# Designing a minibinder for a Streptomyces SMI1/KNR4 family protein

Target sequence: MKLFRKPRVYPEGPFWSVYARLVDEGFVDDRQSQGLTESAIEEISRDQGVLLVPQYADFLRCMGAGSGRTLIGETIFHPAVLGIRANAEAMCAEFGIDCDFRDALFVASHQGYIYYYVDLRDGGVHCLTEDSVGAVRVADSFSAFLYDFVKSA

Starting binder sequence: GEEELEKRILRYAADGKSDHFRKIRRYVRKRVEKHVKDEDQAEEFIKLIERVVSKVLADVDDEELRAALKNLLKDLIELVRREARKKAQ

Predicted complex (target, then binder):
Amino acid sequence: MKLFRKPRVYPEGPFWSVYARLVDEGFVDDRQSQGLTESAIEEISRDQGVLLVPQYADFLRCMGAGSGRTLIGETIFHPAVLGIRANAEAMCAEFGIDCDFRDALFVASHQGYIYYYVDLRDGGVHCLTEDSVGAVRVADSFSAFLYDFVKSA
Amino acid sequence: GEEELEKRILRYAADGKSDHFRKIRRYVRKRVEKHVKDEDQAEEFIKLIERVVSKVLADVDDEELRAALKNLLKDLIELVRREARKKAQ
Repeated sequence: MKLFRKPRVYPEGPFWSVYARLVDEGFVDDRQSQGLTESAIEEISRDQGVLLVPQYADFLRCMGAGSGRTLIGETIFHPAVLGIRANAEAMCAEFGIDCDFRDALFVASHQGYIYYYVDLRDGGVHCLTEDSVGAVRVADSFSAFLYDFVKSA
Repeated sequence: GEEELEKRILRYAADGKSDHFRKIRRYVRKRVEKHVKDEDQAEEFIKLIERVVSKVLADVDDEELRAALKNLLKDLIELVRREARKKAQ
């Protein structure tokens, strides 16, 4: 038995453009995406101490609680993402990495030794590891980062 | 050794907080620094890590936790090999 699912019409915006591509390419099952309530999104904003960039907020509303097998085992979904900034700062203190995070929004980590943050000044995403001297820019936006991150995972 | 590593991994399994990974990595790094002199000893330590992670995985059904533990195993193996190579230089 085959049934075509009618294509979902997504809101406009950079996150939704990437999300649609990920769904079309088979990396995300839209039926399994679970978004966060506004209360949980506010909790993340409070935990980070900064306002959330719109692309990241859209990600959280759409799939911030998970999406099937997409990115399972990474620290990117609520509630695991809570405390991510504090953990990145603790890593930097442990390894003597001198970074200024006043304009950083932490969005993901891998195994507690790789962290990704959005630079709030220009929207670029940076990668920080326990071995680095400083962060390295890895994407021009959260949405671009997400596309690469899902496909590399 | 084996019991201590298992305790640390089980703390992660209980609450899912990523700071446990940093502590596990620190523990493993210190063990390599102190006890691993060559590549053969590195592979023996890797076998110990494999046994411990496999033991924990045998009792875990949660897909997210299983994925994180598999990532942990892969990354700890690479850490041991990397640290052992540094000592050989």

Every structure and binding effect described here is computed, not measured.

## The binder's two contact helices

Q: In the opening round, does predicted binding rise after the binder mutations D19E+A67V?

A: No, it falls. Asp19, in helix 2, only brushes target Asn87, and glutamate makes no lasting contact. In helix 4, Val67 rests against target Ile72 as alanine does. These small changes do not explain the drop.

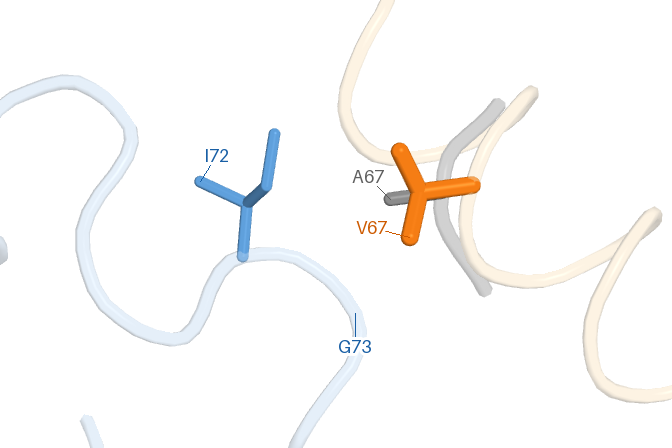
A67V beside target Ile72 and Gly73, with the old side chain gray, the new one orange and target residues blue. Each close-up shows one of several predicted models, with close polar atoms joined by dashes; the text follows the consensus of the predictions, so the two can differ.

Q: Is R25N+E64A predicted to help or hurt?

A: It hurts badly, leaving no reliable binding pose. Binder Arg25 lies against target Tyr113 and forms a salt bridge with target Glu130, whereas Glu64 hardly reaches the target. Short, neutral asparagine cannot replace that bridge, making it the likelier culprit.

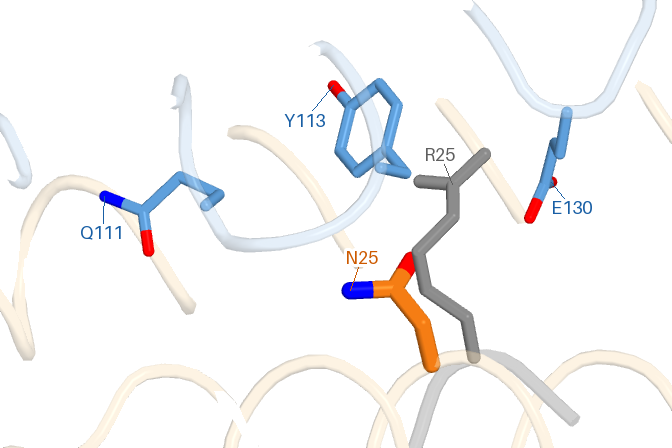
R25N with target Gln111, Tyr113 and Glu130.

Q: What is the expected outcome of R26Q+R82V?

A: Probably much weaker binding, with no convincing pose. Binder Arg26 pairs with target Glu94, and Arg82 with target Glu130 and Asp131. Removing a positive charge from each helix plausibly leaves this acidic surface short of partners.

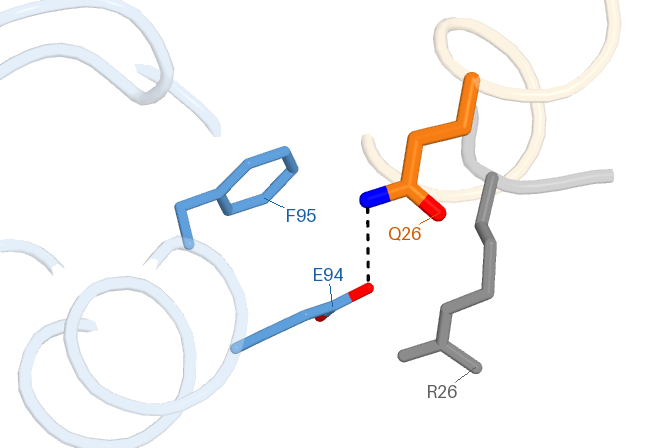
R26Q with target Glu94 and Phe95.

Q: Could you say whether F21E+L72I+R82M is predicted to favor binding?

A: No, it is strongly unfavorable, and the pose becomes uncertain. In the parent, the best design so far, Phe21 packs against target Gln111 and the backbone of Leu72 hydrogen-bonds to it. Adding an acid while removing Arg82's salt bridges may suit the acidic target poorly.

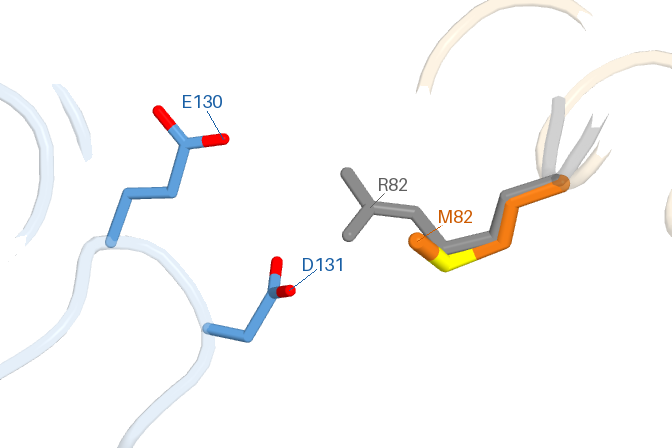
R82M near target Glu130 and Asp131, with the variant overlaid on the earlier design's pose.

Q: What's the modelled outcome of S18I+R25Y+L72N?

A: A large reduction, with no dependable pose. Binder Ser18 hydrogen-bonds to target Asn87 in the parent, which isoleucine's side chain cannot do. Tyr25 lacks the charge to pair with target Glu130, and Asn72 puts a polar group in place of leucine. Any of these could contribute.

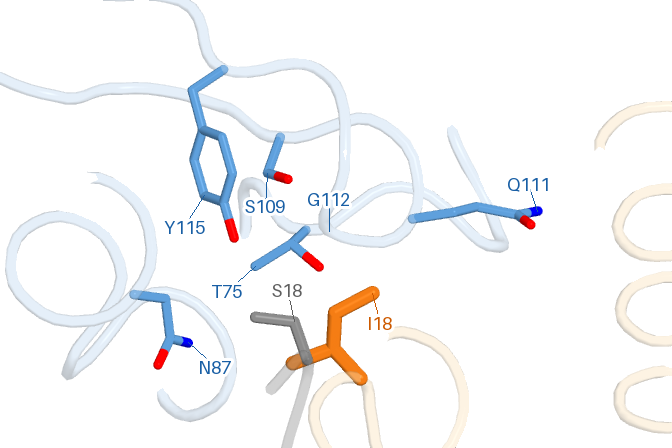
S18I with target Thr75, Asn87, Ser109, Gln111, Gly112 and Tyr115.

## Around target Ile72 and Gln111

Q: Does predicted binding rise after L48E+A67V+A68S?

A: Yes, it rises, and this becomes the parent. Binder Val67 stays against target Ile72. Ser68 keeps the backbone hydrogen bond to target Gln111, loses alanine's packing on target Gly73, and offers a hydroxyl for further hydrogen bonding. Binder Phe21 now also touches target Gly112, while position 48, in helix 3, stays off the interface. A67V also appeared in the weaker first variant, so its own worth is unclear.

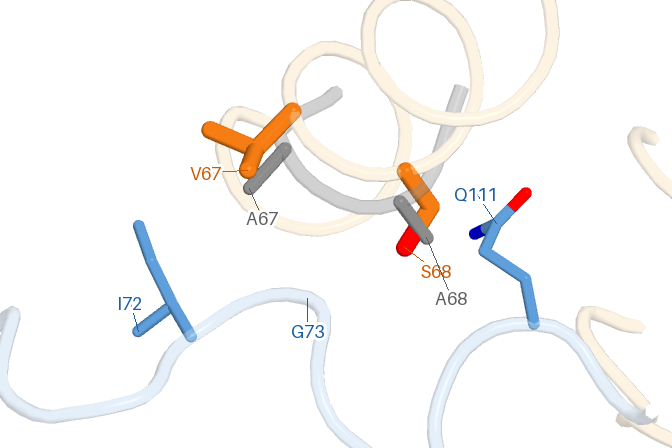
A68S and A67V with target Ile72, Gly73 and Gln111.

Q: Should we expect F21L+N71M to help or hurt?

A: It helps, and both mutations carry forward. Binder Leu21 keeps phenylalanine's contact with target Gln111, though not with Gly112. Asn71 touched target His110 and Gln111, whereas Met71 reaches from Gln111 to target Gly73 and Glu74. Its longer, flexible side chain may fit better between these two loops.

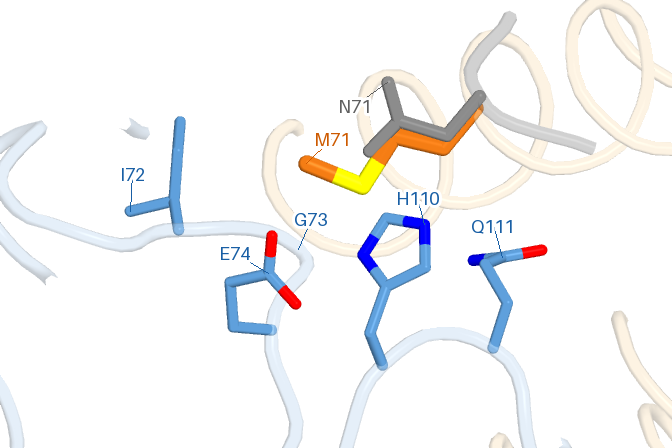
N71M with target Ile72, Gly73, Glu74, His110 and Gln111.

## The acidic surface and nearby loops

Q: What is the expected outcome of R22N+E64R?

A: Probably diminished binding. Binder Arg22 packs against target Met91 and pairs with target Glu94; asparagine instead touches target Gly112 and hydrogen-bonds to target Tyr115. Arg64 gains contact with target Ile72 and a hydrogen bond to the backbone of target Ala65. These additions apparently cannot repay the lost salt bridge.

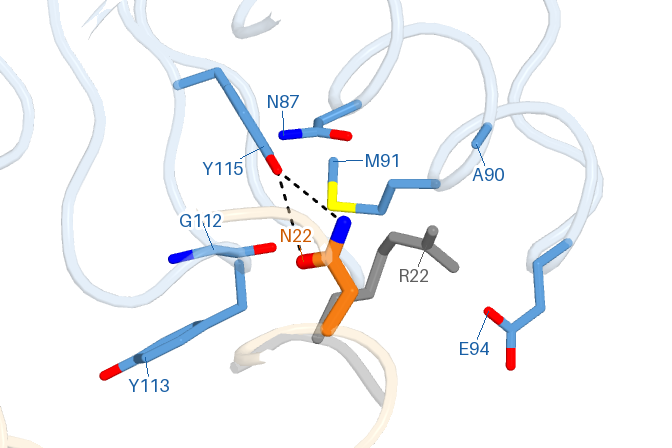
R22N with target Asn87, Ala90, Met91, Glu94, Gly112, Tyr113 and Tyr115.

Q: Would R25W+R29Y+D75Y be a favorable change, by prediction?

A: No, it is highly unfavorable, and no credible pose emerges. Binder Arg25 and Arg29 both pair with target Glu130, while Asp75 hydrogen-bonds to target His110 and Tyr113. Three bulky aromatics remove the charges and probably crowd this polar network.

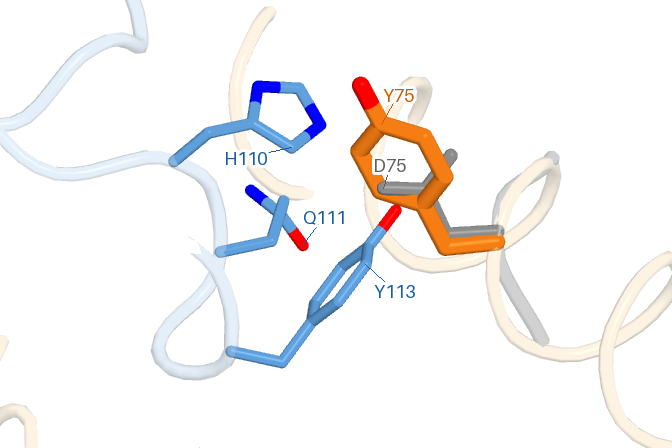
D75Y near target His110, Gln111 and Tyr113, with the variant overlaid on the earlier design's pose.

Q: What's the computed outcome of R22S+E64P+S68M?

A: A steep reduction. Binder Ser22 hydrogen-bonds to the backbone of target Gly112 but loses target Met91 and Glu94. Met68 touches target Gly73 but gives up serine's side-chain hydrogen bond to target Gln111. Pro64 meets target Ile72, yet may strain helix 4.

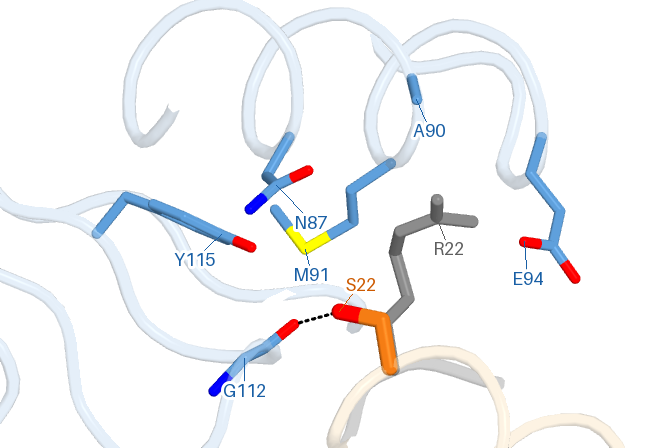
R22S with target Asn87, Ala90, Met91, Glu94, Gly112 and Tyr115.

Q: Does predicted binding rise after R22K+E64K+S68N?

A: No, it falls sharply. Binder Lys22 keeps the charge but misses target Glu94, suggesting that arginine's reach and shape matter. Lys64 touches target Ile72, and Asn68 still hydrogen-bonds to target Gln111, but the backbone bonds from binder positions 68 and 72 to that residue disappear. Binder Arg82 also loses its bridge to target Glu130.

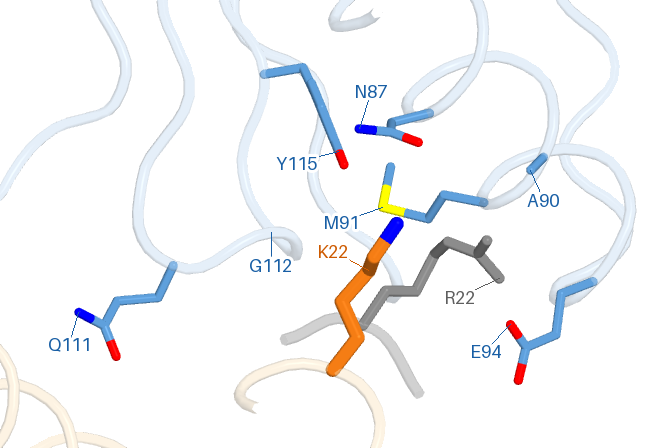
R22K with target Asn87, Ala90, Met91, Glu94, Gln111, Gly112 and Tyr115.

## Around target Asn87 and Gly73

Q: Is S18L+E64D predicted to help or hurt?

A: It helps, giving a new parent. Binder Leu18 trades serine's hydrogen bond for a snug place among target Thr75, Ile84, Asn87, Ser109, Gly112 and Tyr115. Where Glu64 only grazed the target, the shorter Asp64 packs against target Ile72 and hydrogen-bonds to the backbone of target Gly73. Either could drive the gain. The earlier isoleucine at 18 may have fitted differently, or been undone by its companion mutations.

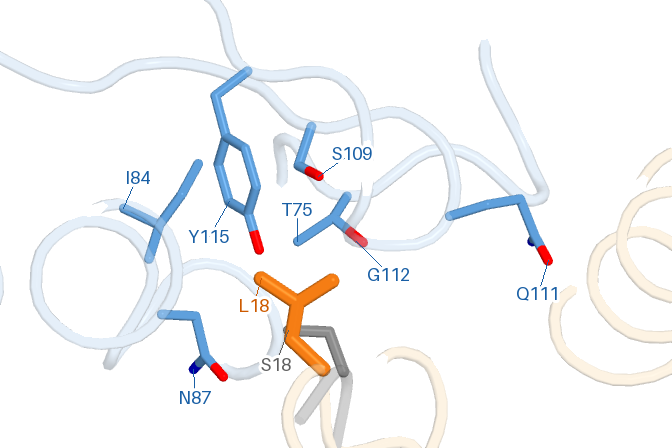
S18L with target Thr75, Ile84, Asn87, Ser109, Gln111, Gly112 and Tyr115.

Q: What is the expected outcome of R22I+E63I+D75R?

A: Probably weaker binding. Binder Ile22 still touches target Asn87 and Gly112 but loses the hydrogen bond to Asn87 and the bridge to target Glu94. Ile63 forfeits the bridge to target Arg69, and Arg75 rests on target Tyr113 without aspartate's hydrogen bonds. Packing alone seems a poor substitute for these polar links.

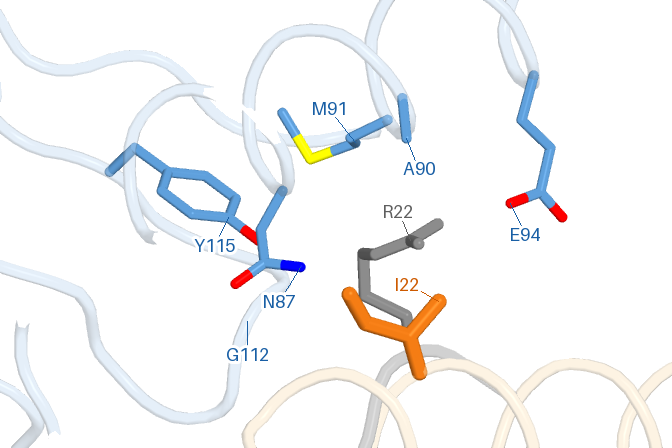
R22I with target Asn87, Ala90, Met91, Glu94, Gly112 and Tyr115.

Q: Can you say whether R29F+D64N+L72F is predicted to be favorable?

A: No, it is unfavorable. Binder Phe29 loses arginine's contacts with target Phe95 and Glu130, and nearby Arg26 lets go of target Glu94. Asn64 keeps the bond to target Gly73 but leaves target Ile72, while Phe72 adds packing on target Gln111. The lost salt bridges are the likeliest cause.

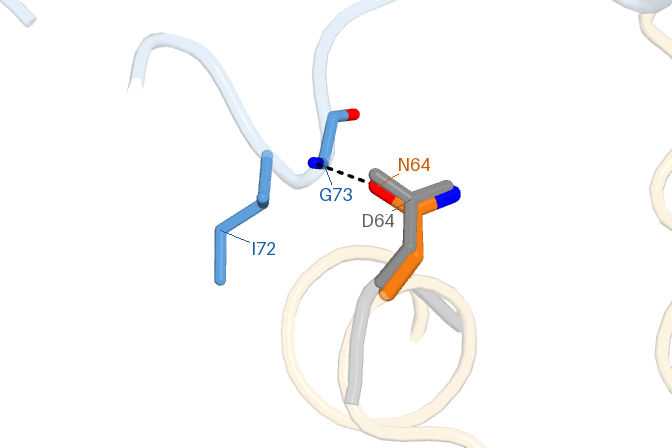
D64N with target Ile72 and Gly73.

## Helix 2 and the neighboring helix 3

Q: What's the predicted outcome of D19Q+S54E+L57I?

A: No meaningful shift, so the parent stays. Binder position 19 hydrogen-bonds to target Asn87 through its backbone, which glutamine preserves. Positions 54 and 57, in helix 3, have no lasting target contact before or after.

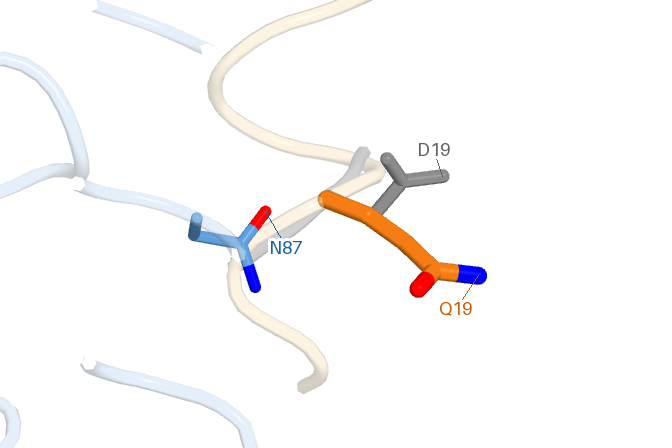
D19Q with target Asn87.

Q: Does modelled binding rise after D19G+L21T+R25M?

A: No, it falls a long way. Binder Gly19 loses target Asn87 and may loosen the helix. Thr21 exchanges packing on target Gln111 for a hydrogen bond to its backbone and contact with target Tyr113. Met25 keeps Tyr113 but loses target Glu130, and binder Leu18 slips from part of its pocket.

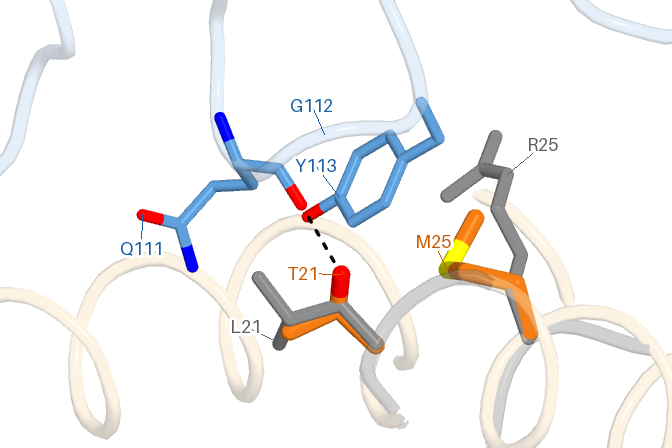
L21T and R25M with target Gln111, Gly112 and Tyr113, the old binder overlaid on the new pose.

Q: Would you expect L21P+F45Y to help or hurt?

A: It hurts greatly. Binder Pro21 still touches target Gln111, and position 45 remains off the interface. However, binder Arg22 loses target Asn87 and Leu18 loses target Ser109. Proline lacks a backbone NH and may distort helix 2, displacing its neighbors.

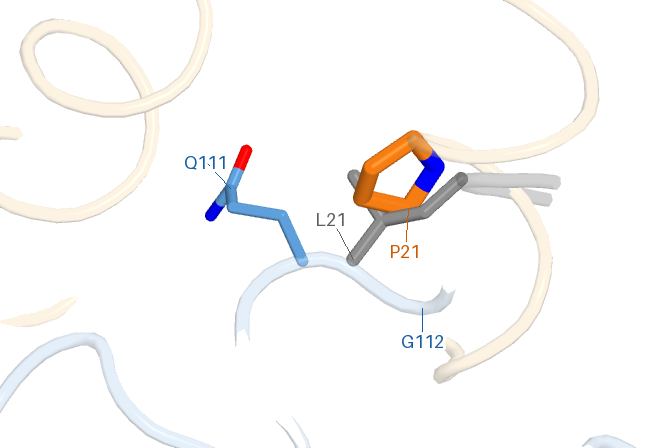
L21P with target Gln111 and Gly112.

## What the target wants

The best design comes from round 12 and carries S18L+F21L+L48E+E64D+A67V+A68S+N71M. Its predicted binding is far better than the start's, with a confidently modelled interface.

Final binder sequence: GEEELEKRILRYAADGKLDHLRKIRRYVRKRVEKHVKDEDQAEEFIKEIERVVSKVLADVDDEDLRVSLKMLLKDLIELVRREARKKAQ

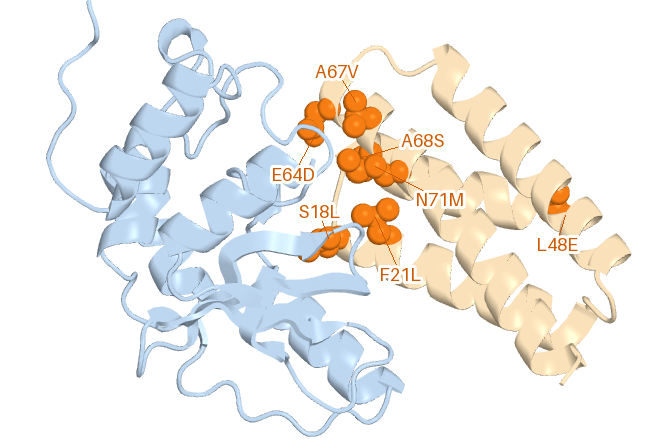
The final complex, with the target pale blue, the binder pale orange and side chains that differ from the start as orange spheres.

Since mutations always came in groups, the preference at any one position is an inference. On helix 2, the predictions favor arginines at 22 and 26 facing target Glu94, and at 25 and 29 facing target Glu130, which binder Arg82 also reaches from helix 4. They favor leucine at 18 to fill the pocket by target Ile84 and Tyr115, and at 21 to pack on target Gln111.

On helix 4, they favor Glu63 opposite target Arg69, and a short Asp64 and hydrophobic Val67 against target Ile72 and Gly73. Small, polar Ser68, flexible Met71 and the backbone of Leu72 surround target Gln111, while Asp75 hydrogen-bonds to target His110 and Tyr113.

The predictions argue against replacing the interface arginines, even with lysine at 22, against trading the polar network for aromatics, and against proline or glycine in the contact helices.